Mutating a minibinder against a Thermogutta protein

The target is the carboxypeptidase regulatory-like domain-containing protein from Thermogutta.

Target sequence, possibly a single domain: MKHVTFAALVSAALIGLAGCGDSGPSTTQVKGVVIYRGQPVEQATVMFSPVQEGKGLPAVGQTNAAGEFELLTGNKTGAVPGDYVVAISKTELVPTGEKVPKPEGGVEDVMTSKDLLPPIYKLSSTSPLKVTVEAGKRNEYKFELEDAPQAGGSR

Starting binder sequence: MSEKKRMALKEAKRLVYNQRIMAEGAKTNPKLRKILLKVYPHYLQNLKDIKNEFPEFEKYYEEMKKLRL

In silico complex, binder last:
């Protein structure tokens, strides 16, 4: 009845040493929806970062008009099973008026970010969102983002 | 080390690690590349802010600049 509980997945840890980039550890589908203030969030970036630094592979997706996303890891869909911190951001870059050199020469505008979602979710270091992706399961998440209780900024 | 500095170090390491891995994947995945092009300027700015507050973390900002697609 529970034949799939075998821990055969340990072998996937160090695929990156191959350097070719077209292979990697097995992934499982991960999808979900992002809601903020009762509305789906379009064009948000959803980043799953492994909790343990320097181990595992990040997975990233972008929400559609319905606020739905599906993750990509390397050239595969999904995410490697494991524990993740989830960062969610939707930012607009606006010009500051300053310029930076381009690699070939010339300049481009210095941009700054305008956050359209609560900034606590933007960085893996500050985000309270954590999930465990499990092989053989339907990893489907609803992220209902809330304004930070202390974010009033009474400074 | 203060909690703020420890969190900044953790974030700097994570940003560089994630970018390195995803940039490699983007070579063969156009959907990933499209997302990463959008993400990279924000990663770079985040590391710039970190190194400005904690100059000893400048190496992560310099590494991120090498990881531009």

All structures and binding effects described here are computed predictions rather than measurements.

1. The first trial puts methionine in place of Leu15, a residue in the binder's first helix with no steady target contact. Predicted affinity improves, so this design becomes the parent, the best so far and the base for further mutations. Methionine makes no steady contact either, and although the binder's pose shifts, the contacts don't explain the gain.

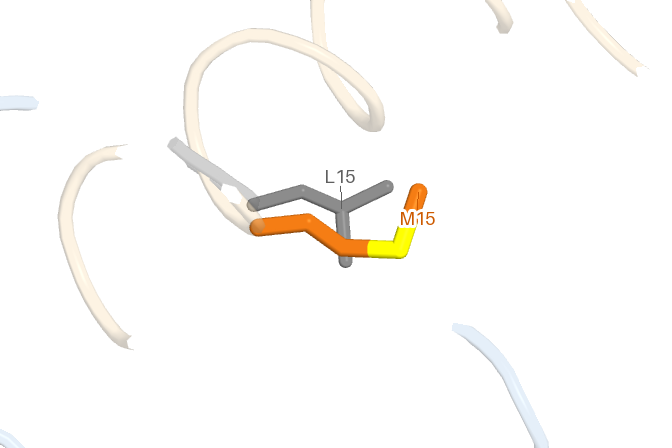
Methionine (orange) in place of Leu15 (gray), with no target residue (blue in other close-ups) near enough to draw. These views use one predicted model apiece and draw its polar contacts as dashes; the text follows the consensus of the predictions, so the two can differ.

2. Histidine goes in place of Leu32, which rests against target Gly74 from the second helix. With this mutation, the binder is predicted to bind far worse, and the parent stays. Histidine hydrogen-bonds to that glycine's backbone, but the pose shifts and binder Met22 loses target Pro58. The bond may not repay the cost of stripping water from a polar side chain.

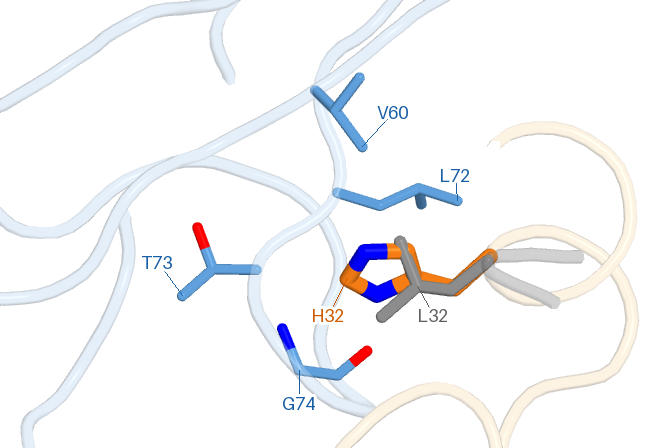
Histidine in place of Leu32, near target Val60, Leu72 and Gly74.

3. This trial puts phenylalanine in place of Lys10, serine in place of Asn18 and isoleucine in place of Thr28. Lys10 touches target Glu53, Asn18 hydrogen-bonds to target Ser49 and touches Pro58, and Thr28 grazes target Asn75. For predicted binding, the set is very harmful and is dropped. Isoleucine settles against the asparagine, but phenylalanine only brushes the glutamate and serine loses the hydrogen bond. Either loss could contribute.

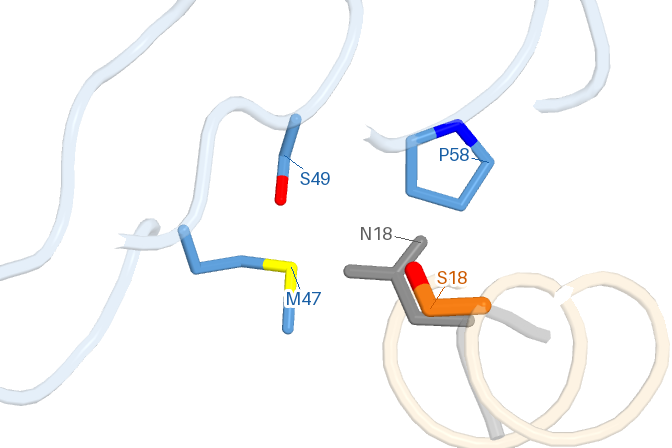
Serine in place of Asn18, near target Met47, Ser49 and Pro58.

4. Asparagine goes in place of Gly25, Thr28 and Leu32. The first two skim the target's Gly74–Asn75 loop, while the leucine rests against it. Predicted affinity falls far below the parent's. Binder Asn25 and Asn32 both meet target Gly74, the latter with a hydrogen bond, but the pose shifts and binder His42 loses its bond to target Thr91. Polarity at position 32 may be part of the cost.

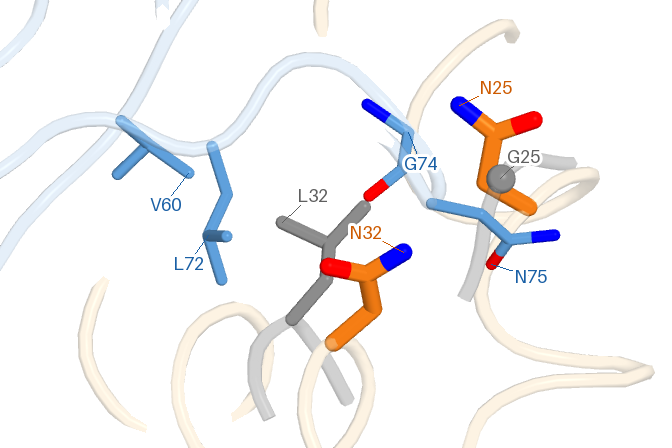
Asparagines in place of Leu32 and Gly25, near target Gly74 and Asn75.

5. Glutamine goes in place of Glu11, which touches target Leu123 and hydrogen-bonds to target Ser124 and Ser125. With glutamine there, the binder is expected to bind about the same, so the parent stays. Of those contacts, only the bond to the Ser124 backbone disappears, suggesting that the negative charge is dispensable.

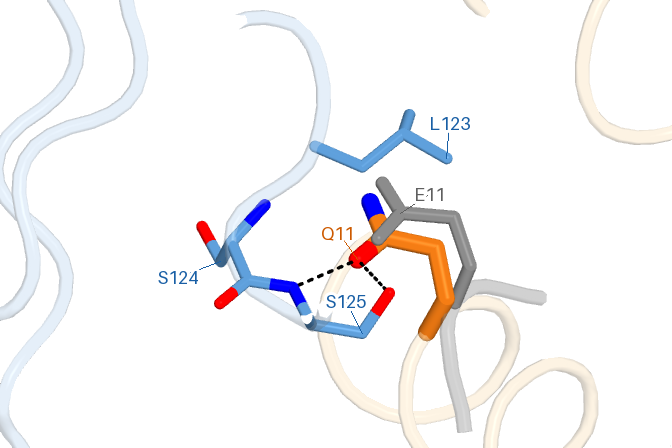
Glutamine in place of Glu11, near target Leu123, Ser124 and Ser125.

6. Next is histidine in place of Arg14, which lies against target Ser49 and Ser124 and hydrogen-bonds to the backbone of target Pro50. For modelled binding, this is very harmful. Histidine only grazes Ser124, and binder Tyr17 loses target Lys55 as the pose shifts. The ring probably lacks the reach and hydrogen-bonding geometry of arginine's guanidinium group.

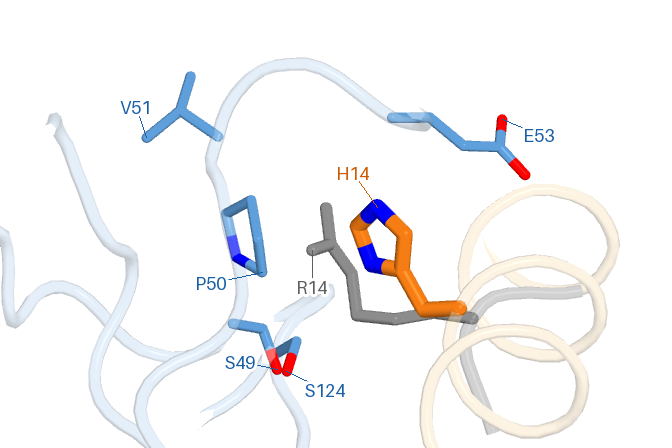
Histidine in place of Arg14, near target Ser49, Pro50 and Ser124.

7. Glutamate goes in place of Asn46, a second-helix residue in faint contact with target Lys122 and Leu123. Predicted affinity improves on the parent's, and the mutation is carried forward. In a shifted pose, Glu46 forms a salt bridge with the lysine and leans on the leucine. Added length and a complementary charge probably both help.

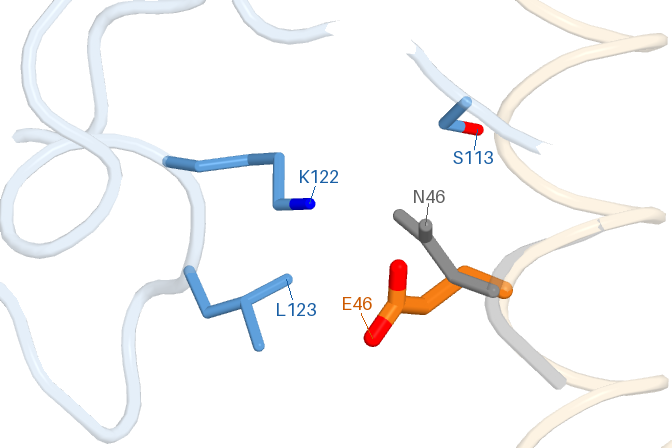
Glutamate in place of Asn46, near target Ser113, Lys122 and Leu123.

8. This trial puts glutamine in place of Tyr17, serine in place of Asn18 and histidine in place of Thr28. Tyr17 touches target Gly54 and hydrogen-bonds to the target's Gly56 backbone, Asn18 bonds to target Ser49, and Thr28 grazes target Asn75. With these in place, the binder is predicted to bind worse. Both bonds vanish, as does the salt bridge from binder Lys10 to target Glu53, so the cost may be shared.

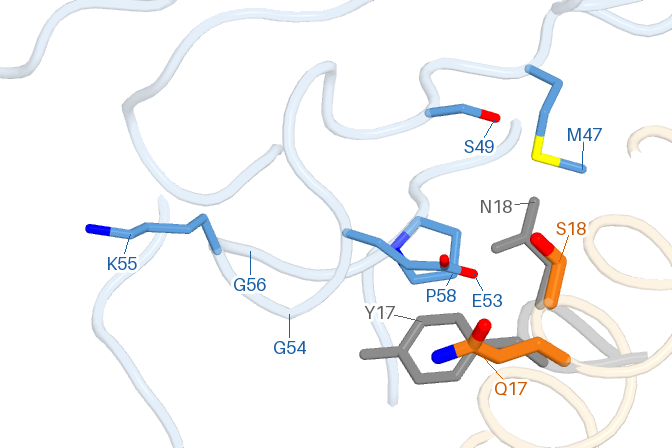
Glutamine in place of Tyr17 and serine in place of Asn18, near target Ser49, Glu53 and Gly56.

9. Threonine goes in place of Tyr17, tryptophan in place of Ile21 and phenylalanine in place of Glu46. The old residues meet the target's Gly54–Gly56 loop, Pro58 and Lys122, respectively. For predicted binding, the combination is very harmful. Tryptophan spreads over target Leu57, Pro58 and Gly74, but threonine has no steady contact and phenylalanine cannot form a salt bridge. The extra surface apparently fails to compensate.

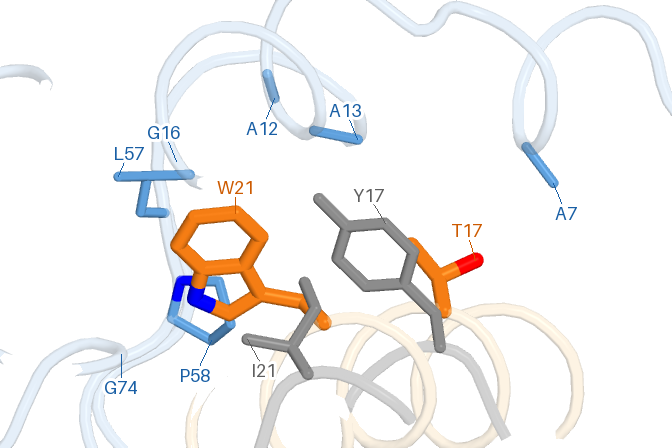
Tryptophan in place of Ile21 and threonine in place of Tyr17, with target Leu57, Pro58 and Gly74.

10. Glutamine goes in place of Leu32, the neighbor of target Gly74. Predicted affinity declines steeply from the parent's. Glutamine keeps the contact and adds a backbone hydrogen bond, just as histidine and asparagine do. All of these designs fare badly, suggesting that this spot prefers a nonpolar side chain.

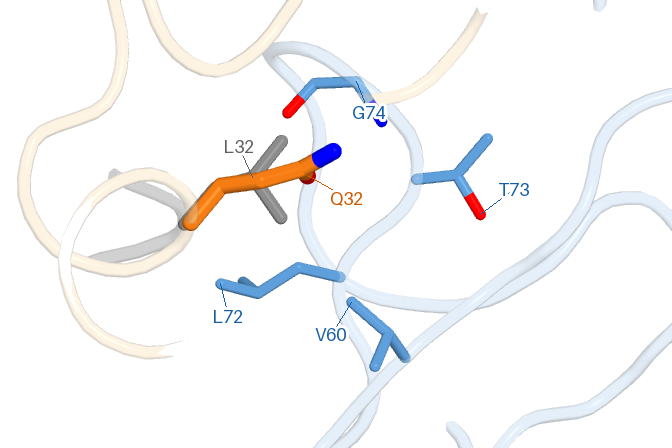
Glutamine in place of Leu32, near target Val60, Leu72 and Gly74.

11. Here lysine goes in place of Arg14, glutamine in place of Asn18 and serine in place of loop residue Asn29. The originals hydrogen-bond to target Pro50, Ser49 and Gly74, respectively. With these mutations, the binder is expected to bind far worse. Only glutamine keeps its bond, and binder Lys10 and Tyr17 also lose contacts. Similar chemistry seems insufficient when the geometry changes.

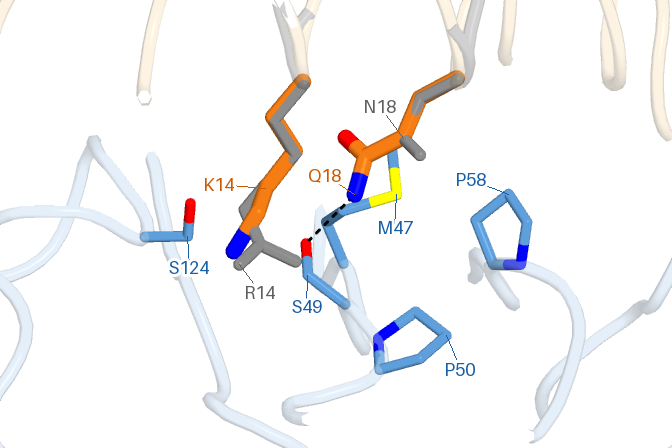
Lysine in place of Arg14 and glutamine in place of Asn18, near target Ser49, Pro50 and Ser124, with the parent overlaid on the new pose.

12. Leucine goes in place of Tyr17, which touches target Gly54 and bonds to target Gly56. For predicted binding, this is essentially inconsequential, and tyrosine stays. Leucine rests against target Glu53, which loses its salt bridge to binder Lys10. Either the lost contacts matter little or the new one offsets them.

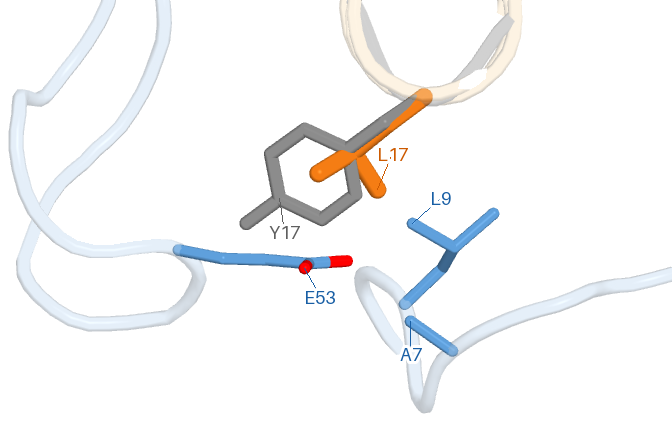
Leucine in place of Tyr17, near target Ala7, Leu9 and Glu53, with the parent overlaid on the new pose.

13. Histidine goes in place of Asn18, the hydrogen-bond partner of target Ser49. Modelled affinity drops far below the parent's. Histidine touches target Ser49 and Pro58 without making the bond, and binder Arg14 loses its hold on target Ser49 and Pro50. The bulkier ring probably disturbs this whole polar cluster.

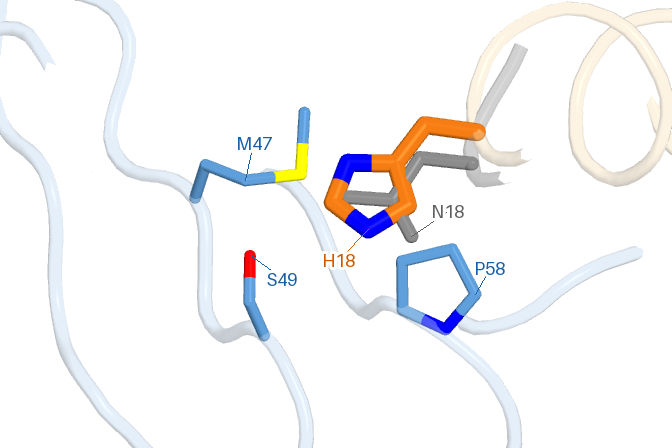
Histidine in place of Asn18, near target Met47, Ser49 and Pro58.

14. This trial puts alanine in place of Met22, methionine in place of Lys31 and lysine in place of Glu46. Met22 covers target Met47, Pro58 and Val60, Lys31 grazes target Leu72, and Glu46 pairs with target Lys122. With these changes, the binder is predicted to bind far worse. Alanine leaves the hydrophobic patch, and the new lysine puts like charges where the salt bridge was. Both are plausible causes.

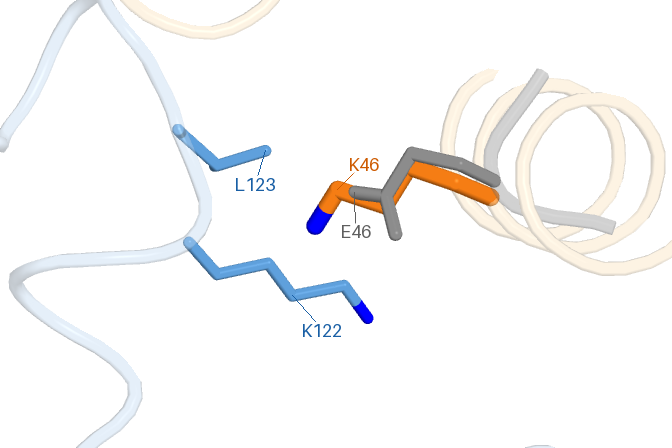
Lysine in place of Glu46, near target Lys122 and Leu123.

15. Glutamine goes in place of both Asn18 and Leu32, and glycine in place of Glu46. Their target partners include Ser49, Gly74 and Lys122, respectively. For computed binding, the set is very harmful. Both glutamines form hydrogen bonds, while glycine makes no steady contact. Binder Gln32 is already costly alone, so this says little about the other mutations.

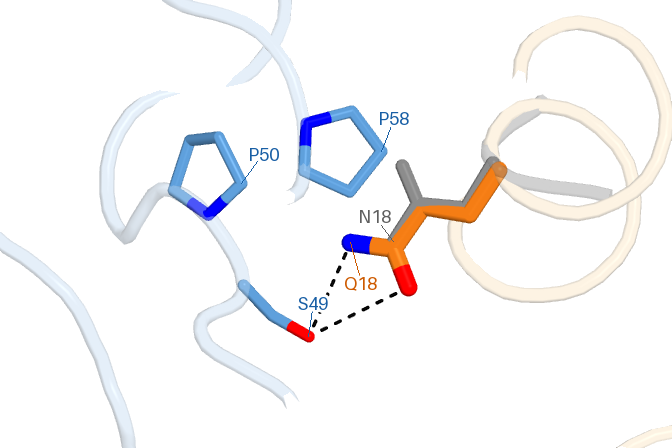
Glutamine in place of Asn18, near target Ser49, Pro50 and Pro58, with the parent overlaid on the new pose.

16. Lysine goes in place of both Arg6 and Asn52, neither in steady target contact, and phenylalanine in place of His42, which bonds to target Thr91 and touches target Glu92 and Leu93. Predicted affinity improves, and all three mutations join the parent. Phe42 lies against target Ser89, Thr91 and Lys122, while binder Val39 moves from target Thr45 to Met47. The new lysines make no steady contact, so the ring's fit is a likely cause, though it isn't isolated.

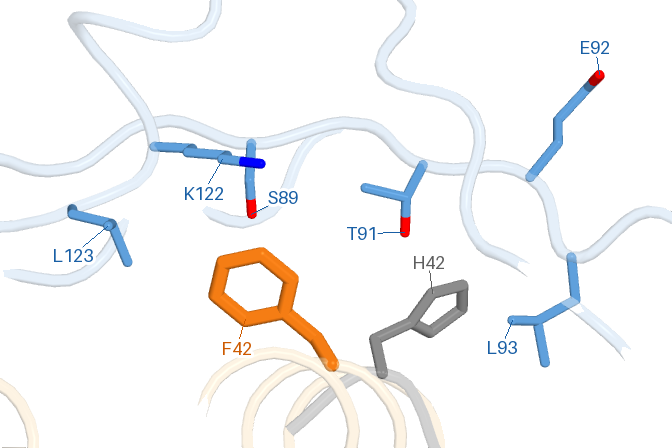
Phenylalanine in place of His42, near target Ser89, Thr91 and Lys122.

17. Tyrosine goes in place of Gln45, which brushes target Met111 and Ser113 from the second helix. With tyrosine there, the binder is predicted to bind about the same, and the parent stays. The ring lies along target Leu93, Thr112 and Ser113, and the contacts don't explain why this brings no gain.

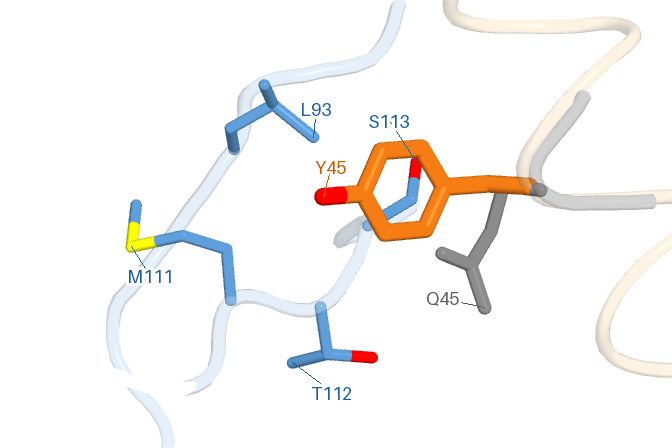
Tyrosine in place of Gln45, near target Leu93, Met111, Thr112 and Ser113.

18. Tyrosine goes in place of Phe42, which sits against target Ser89, Thr91 and Lys122. For predicted binding, the added hydroxyl is very harmful. Tyrosine bonds to the target's Thr91 backbone and moves to target Glu92 and Leu93, much where histidine sat, while binder Val39 returns to target Thr45. A polar group apparently steers the ring out of its better seat.

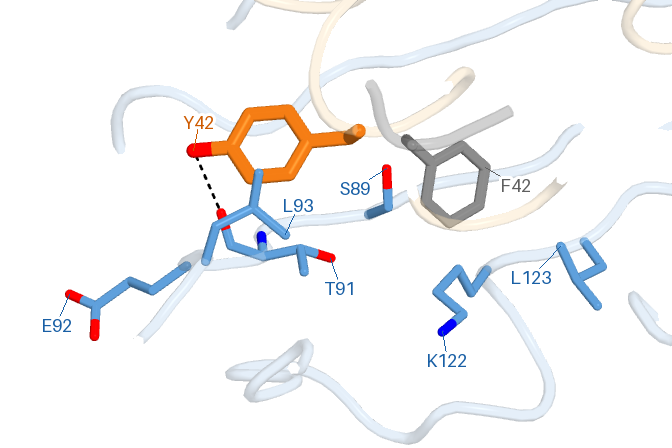
Tyrosine in place of Phe42, near target Ser89, Thr91, Leu93 and Lys122.

19. Asparagine goes in place of Arg14, glutamine in place of Asn18 and leucine in place of Lys38. Arg14 touches target Ser49 and Ser124, Asn18 bonds to target Ser49, and Lys38 bonds to the target's Gln43 backbone. Predicted affinity declines from the parent's. Asn14 bonds to target Ser124 and Gln18 keeps its bond, but leucine only skims target Thr45 and Gln62. Losing arginine's reach or lysine's bond could be responsible.

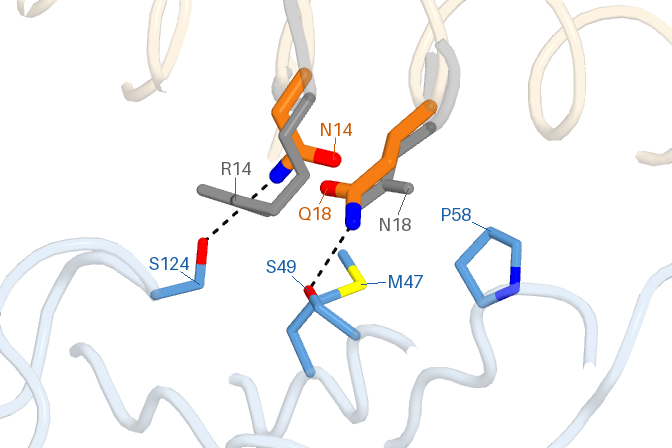
Glutamine in place of Asn18 and asparagine in place of Arg14, near target Met47, Ser49 and Ser124.

The best design comes from trial 16 and carries Lys6, Met15, Phe42, Glu46 and Lys52. It is predicted to bind far better than the starting binder, with a confidently modelled interface.

Final binder sequence: MSEKKKMALKEAKRMVYNQRIMAEGAKTNPKLRKILLKVYPFYLQELKDIKKEFPEFEKYYEEMKKLRL

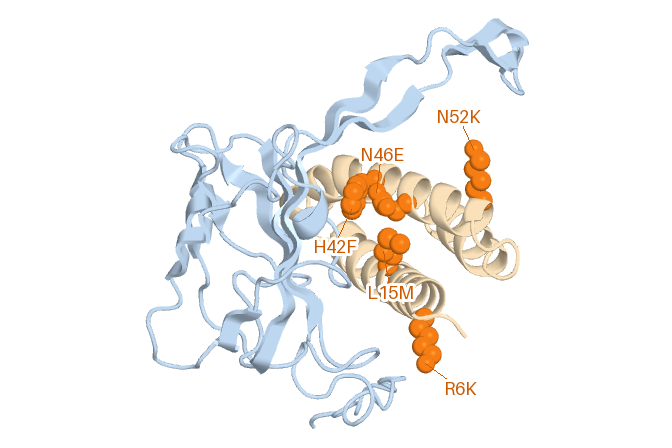
The final complex, with the target pale blue, the binder pale orange and the changed side chains as orange spheres.

On the binder's second helix, the predictions favor a nonpolar aromatic ring at position 42, glutamate at 46 facing target Lys122, and leucine at 32 against target Gly74. On the first helix they favor a long arginine at 14 and a compact, hydrogen-bonding asparagine at 18, both beside target Ser49. Binder Ile21, Met22, Ile35 and Val39 cover the hydrophobic surface around target Met47, Pro58 and Val60, though none is tested alone. There is more latitude at binder positions 11, 17 and 45, which tolerate glutamine, leucine and tyrosine, respectively.

The predictions argue against histidine at binder position 14 or 18, and probably against giving up the negative charge at 46. They also disfavor polar side chains at 32 and tyrosine at 42, even though these add a hydrogen bond to the target.